User: The target is a peptidyl-prolyl cis-trans isomerase from Chloroflexota: MSPEKLGQNPQTADTVLVHYTGTLENGEQFDSSIDREPLEFVIGTEQVIKGFEEGVKSLVIGETKTIRLEPEDAYGEWTEALLIKTPAEPLPPGMGVGAKLQLQNGQIVVIYEITDEHITLDANHELAGKVLIFELTLVDINP

The starting design is a 74-residue minibinder: GFRDFLRELGKEFGLTEDIIEKILEINAKAPEDQALHMRGKKLLEKNGFSDKEIFDILKRAVKYLIMNSHAFFQ

This is the structural model for those sequences.
Amino acid sequence: MSPEKLGQNPQTADTVLVHYTGTLENGEQFDSSIDREPLEFVIGTEQVIKGFEEGVKSLVIGETKTIRLEPEDAYGEWTEALLIKTPAEPLPPGMGVGAKLQLQNGQIVVIYEITDEHITLDANHELAGKVLIFELTLVDINP
Amino acid sequence: GFRDFLRELGKEFGLTEDIIEKILEINAKAPEDQALHMRGKKLLEKNGFSDKEIFDILKRAVKYLIMNSHAFFQ
């Protein structure tokens, strides 16, 4: 570990390694890196949500902080603009309202409504409208 | 593709080529989440579109992307 970077905050274009645990306001964990390799991303490239990146930029190597993100700094509010009606089609066996579908581009949508004429897909992120609490540890800068 | 779709949509709503390029950049960086809606909304607000226009534009853009992505319905 280079001594020069130990007291520095990450800057734009730096590659960072970060461990995190994300929980909802009710304490339910929705994601964690603790059992995996640290998350690697480049500052300033919009690879992660705004509030997460800002939280990481406030750390020095080895520091742990807990941050609280309102939806506007996370995945946004749930919106009807992301409810998409499609023509009714036969669904795979066992699929109904609430089922998750993975699209070809990797995107996950949820079946919101089924009628004789339409299937409505919900493309909101599952964390839309949620306050997110992250415990962040900056593992390294520019490893 | 999506660029041509946005150009046709732009004829209806007055999207400039500059706005279309920025929408494409947003979508390319985060294709699987709400980034298009969140960042696209802010972009269109900054460029003077009404709330109704923004809702309609982004709903149609997201629908296009979803309809061109669900091959398992074929």
């Amino acid at each position: 570990m280079s001594p020069e970077k130990l007291g520095q905050n990450p800057q734009t274009a730096d590659t960072v390694l970060v461990h995190y645990t994300g929980t909802l306001e009710n304490g339910e964990q929705f994601d964690s890196s603790i059992d995996r390799e640290p998350l690697e991303f480049v500052i300033g490239t919009e690879q992660v949500i705004k509030g997460f990146e800002e939280g990481v930029k406030s750390l020095v190597i080895g520091e742990t902080k807990t941050i609280r993100l309102e939806p506007e700094d996370a995945y946004g509010e749930w919106t009807e603009a992301l409810l998409i009606k499609t023509p009714a089609e036969p669904l795979p066996p066992g699929m109904g309202v609430g089922a998750k579908l993975q699209l070809q581009n990797g995107q996950i949508v949820v079946i919101y409504e089924i009628t004789d004429e339409h299937i409505t897909l919900d493309a909101n992120h599952e964390l839309a409208g949620k306050v997110l609490i992250f415990e962040l540890t900056l593992v390294d800068i520019n490893p | 593709g999506f660029r041509d779709f946005l150009r046709e949509l732009g004829k209806e709503f007055g999207l400039t080529e500059d706005i279309i390029e920025k929408i494409l950049e947003i979508n390319a960086k985060a294709p699987e989440d709400q980034a298009l809606h969140m960042r696209g909304k802010k972009l269109l607000e900054k460029n003077g579109f009404s709330d109704k226009e923004i809702f309609d534009i982004l709903k149609r853009a997201v629908k296009y992307l979803i309809m061109n992505s669900h091959a398992f319905f074929q």

Where do they meet?

Advisor: The binder's third helix lies against target loops around Tyr75, Leu82 and His125, with a salt bridge to Glu46. Its fourth helix follows the target from Glu80 to Thr86, and its tail reaches target Leu101 and Leu103. All structures and outcomes here are computed predictions, untested by experiment.

User: Is predicted binding better after E32K/R39Q/S69A, or not?

Advisor: Not. It's worse, and the mutant has no reliable placement. Binder Glu32 has no steady contact to lose, but Arg39 pairs with target Glu46, and Ser69 meets target Leu103 and Gln104. Losing the salt bridge may matter, though no mutation is isolated.

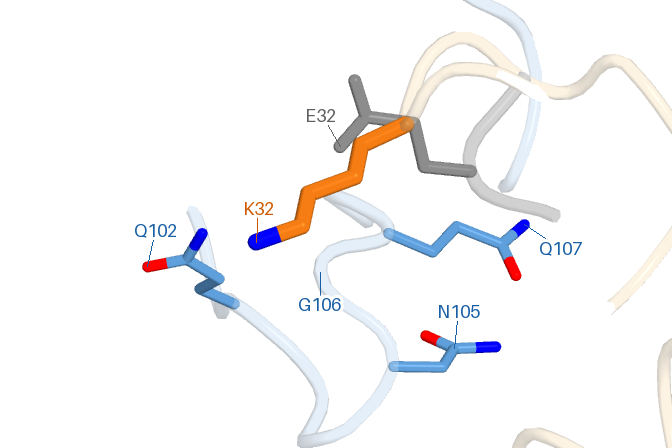
E32K near target Gln102 and Gln107, with the old side chain gray, the new one orange and target residues blue. Each close-up shows one of several predicted models, with close polar atoms joined by dashes; the text follows the consensus of the predictions, so the two can differ.

User: Does M38K/S69E bring about stronger predicted binding than the starting design's?

Advisor: No, it roughly matches, so the starting design stays. Binder residue 38 trades contact with target Tyr75 and Gly76 for hydrogen bonds to the backbone of Glu72 and Ala74. Binder Glu69 only grazes target Gln104, giving up serine's backbone hydrogen bond and Leu103 contact. Gains and losses may cancel.

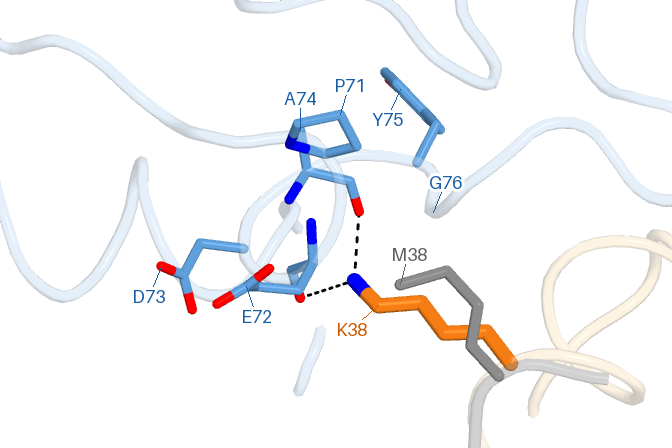
M38K beside target Glu72, Ala74, Tyr75 and Gly76.

User: What is the impact of D33F on binding strength?

Advisor: Predicted strength drops sharply. Binder Asp33, in the third helix, only brushes target Tyr75, and the mutant cannot be placed with confidence. That faint contact doesn't explain the loss.

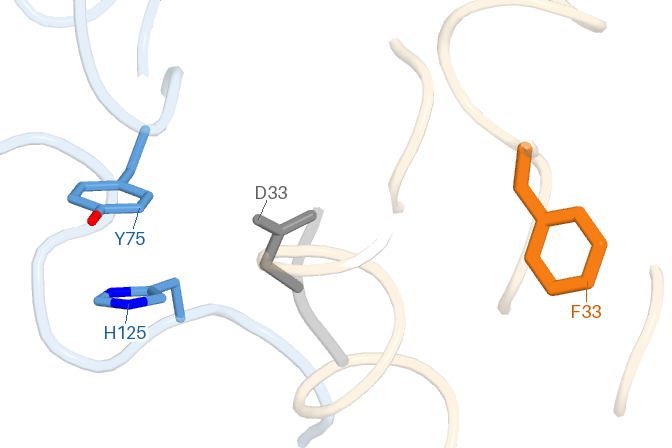
D33F, laid onto the earlier design's pose, near target Tyr75 and His125.

User: Is M67P predicted to strengthen or weaken binding?

Advisor: To weaken it greatly, leaving the binding position uncertain. Binder Met67 rests against target Thr86 from the fourth helix. Proline lacks the backbone NH that a helix uses for hydrogen bonding, so it probably distorts this segment.

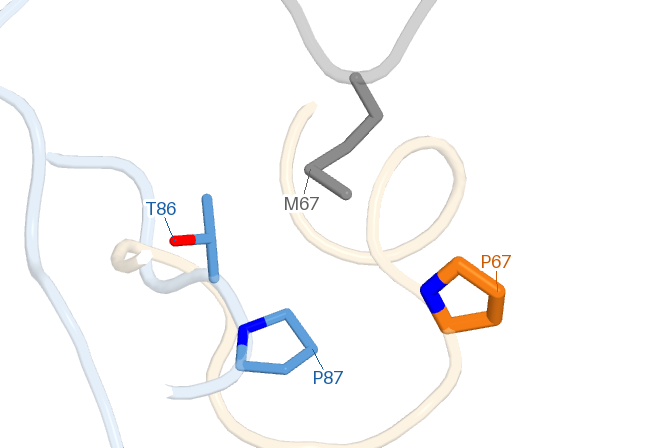
M67P, laid onto the earlier design's pose, beside target Thr86 and Pro87.

User: Is binding expected to be better after K29E/P31H/K63P?

Advisor: No, far worse, with no dependable docking. Originally, binder Lys29 grazes target Glu46, binder Pro31 has no steady partner, and binder Lys63 leans on target Ile84. A proline within the fourth helix and a negative charge near Glu46 are both plausible causes.

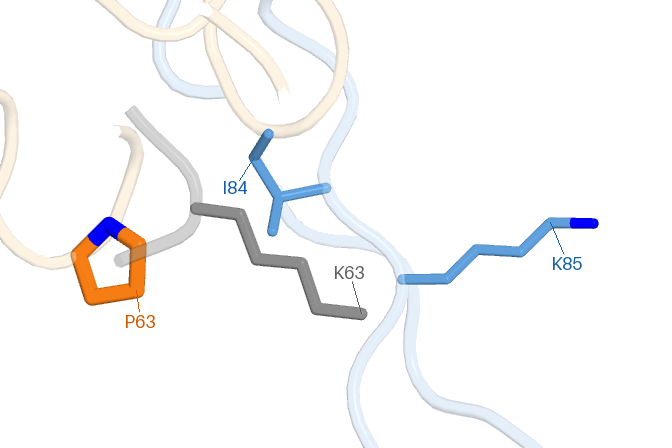
K63P, laid onto the earlier design's pose, beside target Ile84 and Lys85.

User: Does K59F bring stronger predicted binding?

Advisor: No, it weakens, and the model cannot settle on a placement. From the fourth helix, binder Lys59 hydrogen-bonds to the backbone of target Glu80 and Leu83 and touches Ala81. A phenyl ring cannot make those bonds, which likely explains the loss.

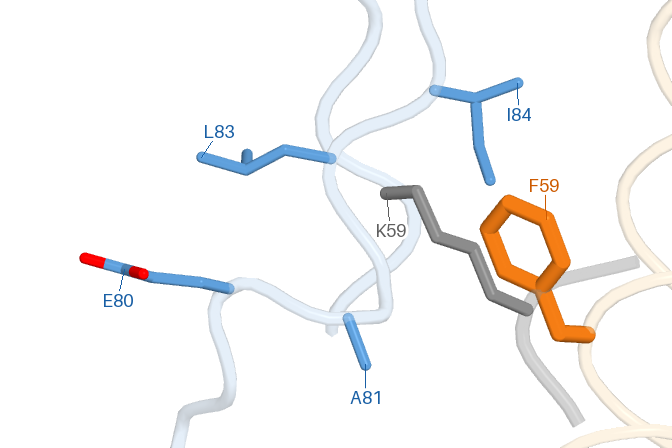
K59F near target Glu80, Ala81 and Leu83.

User: How does E32S/H70N affect binding strength?

Advisor: Predicted strength increases, and this mutant becomes the working design. Binder loop residue 32 has no steady contact before or after. In the tail, binder His70 only skims target Glu89 and Leu103, whereas Asn70 settles against Gln104. That closer fit may help, as may removing an acid near an acidic target surface, but the effects aren't separated.

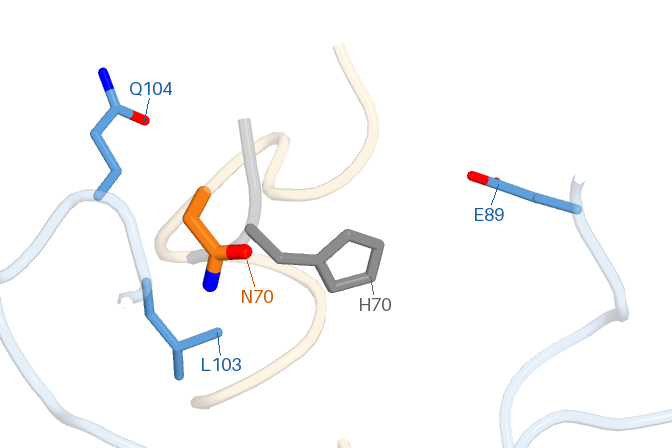
H70N near target Glu89, Leu103 and Gln104.

User: Is M38L/F73A predicted to strengthen or weaken binding?

Advisor: To weaken it. Binder Leu38 keeps target Gly76 but loses Tyr75. In the binder's short strand, Phe73 covers target Glu89, Leu91 and Leu101, while Ala73 hardly reaches Pro92, Met95 and Leu101. Alanine seems too small for this hydrophobic patch, though either mutation could be responsible.

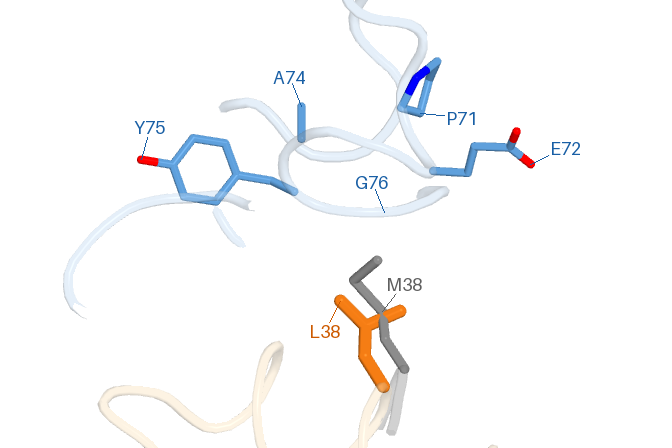
M38L beside target Tyr75 and Gly76.

User: Is predicted binding better after D33F in the current working design, or not?

Advisor: Far better, and it is carried forward. Here binder Asp33 hydrogen-bonds to target Gln107, and Phe33 replaces that bond by nestling among Leu103, Gln107, Val109 and Ala123, a largely nonpolar pocket suited to a ring. Binder Phe72 also gains a backbone hydrogen bond with target Gln102.

The same mutation fares badly in the starting design, and only E32S/H70N separates the two backgrounds. That pair may position residue 33 where the ring can enter the pocket.

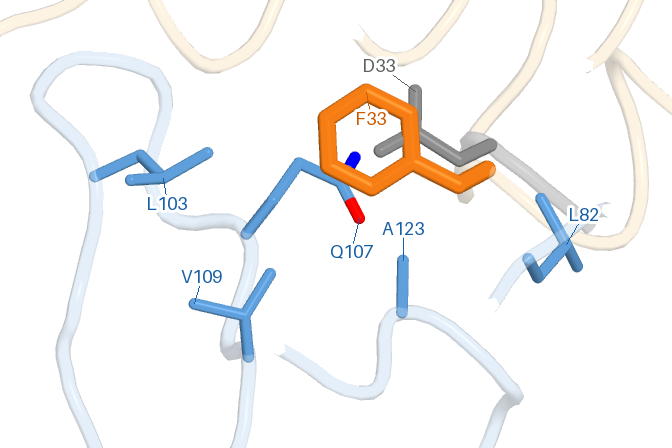
D33F among target Leu103, Gln107, Val109 and Ala123.

User: Does K63S give stronger predicted binding than the working design's?

Advisor: No, about the same, so it isn't kept. Binder Ser63 still touches target Ile84 but loses lysine's hydrogen bond to the Lys85 backbone. Binder Arg39 also loses its bond to the target's Glu46 backbone. Neither bond seems essential.

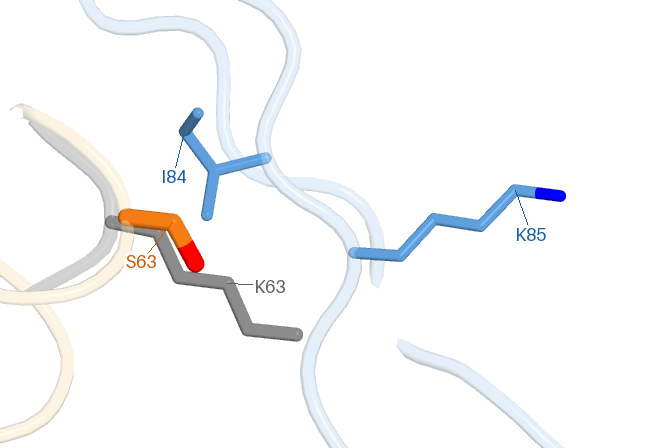
K63S beside target Ile84 and Lys85.

User: What is the impact of Q34N/K59N/K63S?

Advisor: Predicted binding strength increases, making this the working design. In the third helix, binder Asn34 keeps glutamine's hydrogen bonds to target Asn124 and the His125 backbone, switches from the Glu77 backbone to that of Tyr75, and touches Leu82. Binder Asn59 bonds to the target backbone at Ala81 and Leu83 instead of Glu80 and Leu83, and Ser63 stays against target Ile84. Elsewhere, binder Lys29 gains a salt bridge with target Glu46, and binder Phe33 trades target Val109 for Leu82.

Short amides may suit these backbone sites. Since K63S alone changes little, the asparagines are the likelier contributors, but neither is tested separately.

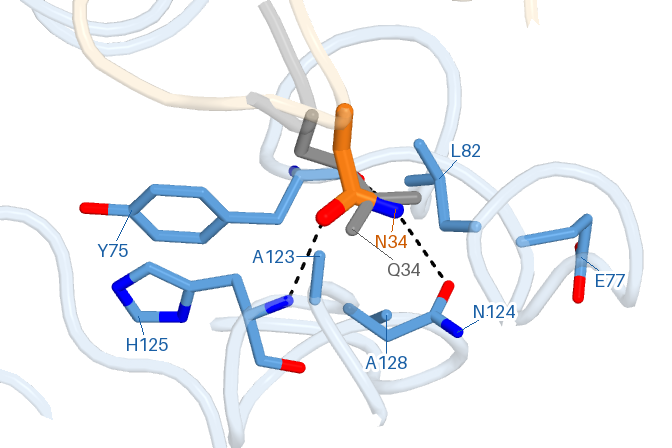
Q34N among target Tyr75, Leu82, Asn124 and His125.

User: Is F33A/N34G/I66F predicted to strengthen or weaken binding?

Advisor: To weaken it greatly. Binder Ala33 keeps target Gln107 and Ala123 but loses Leu82 and Leu103. Binder Gly34 bonds only to the target's Ala123 backbone, abandoning asparagine's network. In the fourth helix, binder residue 66 moves from target Ile84 and Val109 to Leu101, Leu103, Ile119 and Leu121, and the salt bridge from binder Lys29 disappears. The binder appears to shift, and the blame can't be apportioned.

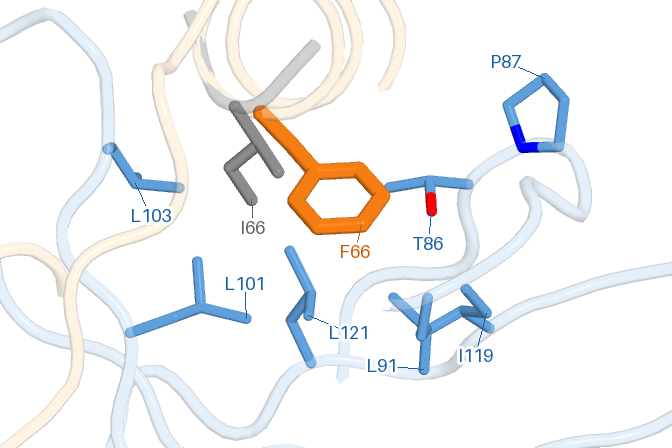
I66F, with the old binder laid onto the new pose, near target Leu101, Leu103, Ile119 and Leu121.

User: Is predicted binding better after A71I, or not?

Advisor: Not better; essentially unchanged, so Ala71 stays. In the binder's strand, isoleucine lies against target Leu101 and Leu103, which alanine only grazes. Binder Ile66 loses target Val109, however, perhaps offsetting the added hydrophobic contact.

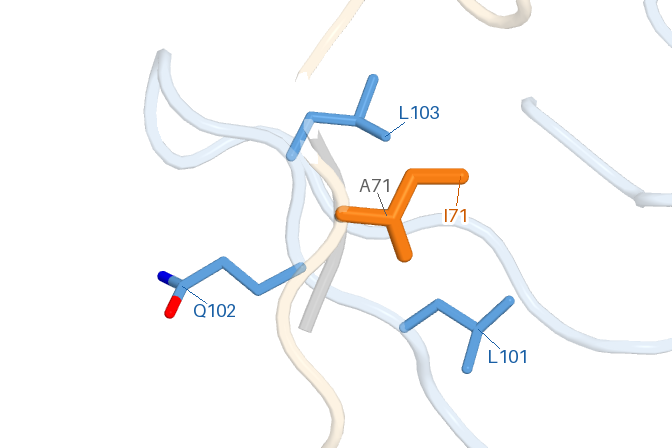
A71I beside target Leu101, Gln102 and Leu103.

User: Does N34D/H37Q/M67E bring about stronger predicted binding?

Advisor: No, it weakens. Binder Asp34 keeps the bond to the target's His125 backbone but loses those to Tyr75 and Asn124, plausibly because aspartate lacks asparagine's side-chain donor. Binder Gln37 retains histidine's contacts with target Thr79 and Leu82, while binder Glu67 only skims Thr86 and its neighbours. The new acids are the likelier culprits, though neither is isolated.

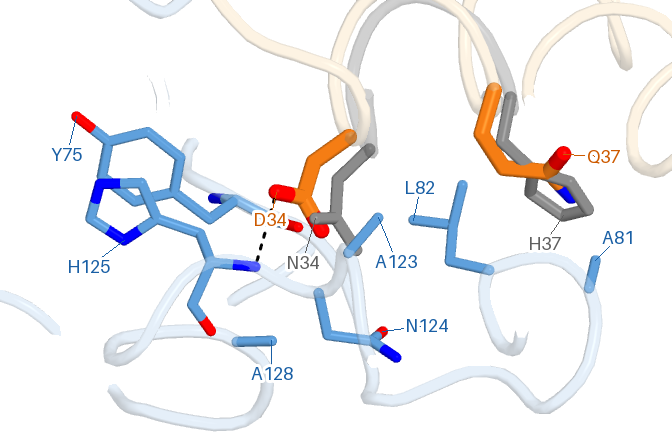
N34D/H37Q near target Tyr75, Leu82, Asn124 and His125.

User: How does F33P affect binding strength?

Advisor: Predicted strength decreases. Binder Pro33 still meets target Leu82, Gln107 and Ala123 but no longer reaches Leu103, and binder His37 loses target Leu82. Proline probably fills the pocket less well and may also alter the third helix.

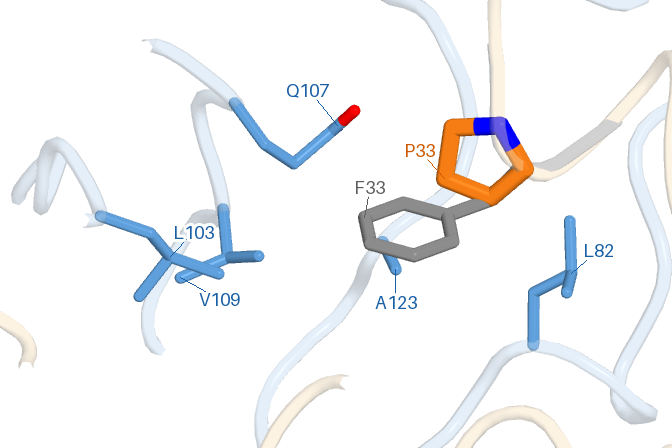
F33P near target Leu82, Leu103, Gln107 and Ala123.

User: Is F72S predicted to strengthen or weaken binding?

Advisor: Neither; it stays about the same, and the working design stands. Binder Ser72 loses the ring's contact with target Gln102 but keeps the backbone hydrogen bond to it, while binder Phe73 picks up target Ala99 and Ile111. Backbone pairing seems to matter more here than the side chain.

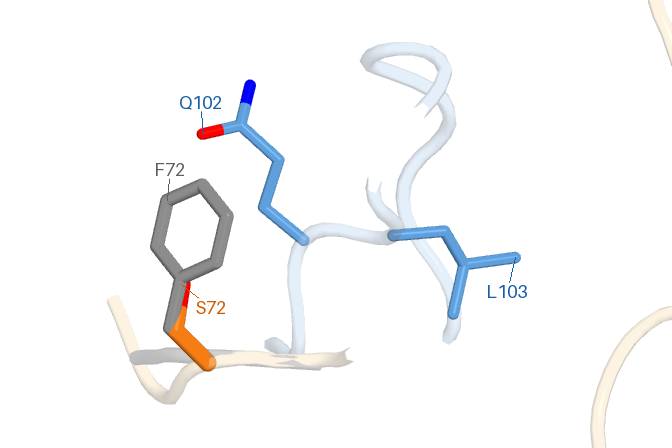
F72S beside target Gln102 and Leu103.

User: Which design is best overall?

Advisor: The one carrying E32S/D33F/Q34N/K59N/K63S/H70N, with a confidently modelled interface and far better predicted binding than the start: GFRDFLRELGKEFGLTEDIIEKILEINAKAPSFNALHMRGKKLLEKNGFSDKEIFDILNRAVSYLIMNSNAFFQ

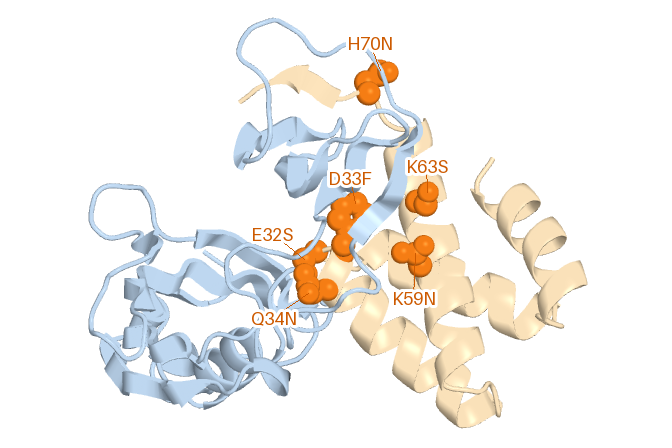
The final complex, with the target pale blue, the binder pale orange and side chains that differ from the start as orange spheres.

User: What does this target want from a binder?

Advisor: The predictions favor a large hydrophobic side chain at binder position 33, among target Leu82, Leu103, Gln107 and Ala123. Phenylalanine gives the clearest gain, but only with Ser32 and Asn70 already present. They also favor hydrogen-bond donors at binder positions 34 and 59, where asparagines reach the target backbone at Tyr75 and His125, and at Ala81 and Leu83.

Around these, the favored design has binder Lys29 and Arg39 pairing with target Glu46, and binder Val62, Ile66 and Met67 along target Leu82, Ile84 and Thr86. Its tail pairs backbone to backbone with target Lys100, Gln102 and Gln104, setting binder Phe73 against target Pro92, Met95 and Leu101. Binder positions 63, 71 and 72 tolerate some variation.

The predictions argue against proline at binder position 33 or in the fourth helix, and against phenylalanine at 59. Less certainly, because these mutations come in groups, they discourage acids at 29, 34 and 67, removing the charge at 39, and shrinking the ring at 73.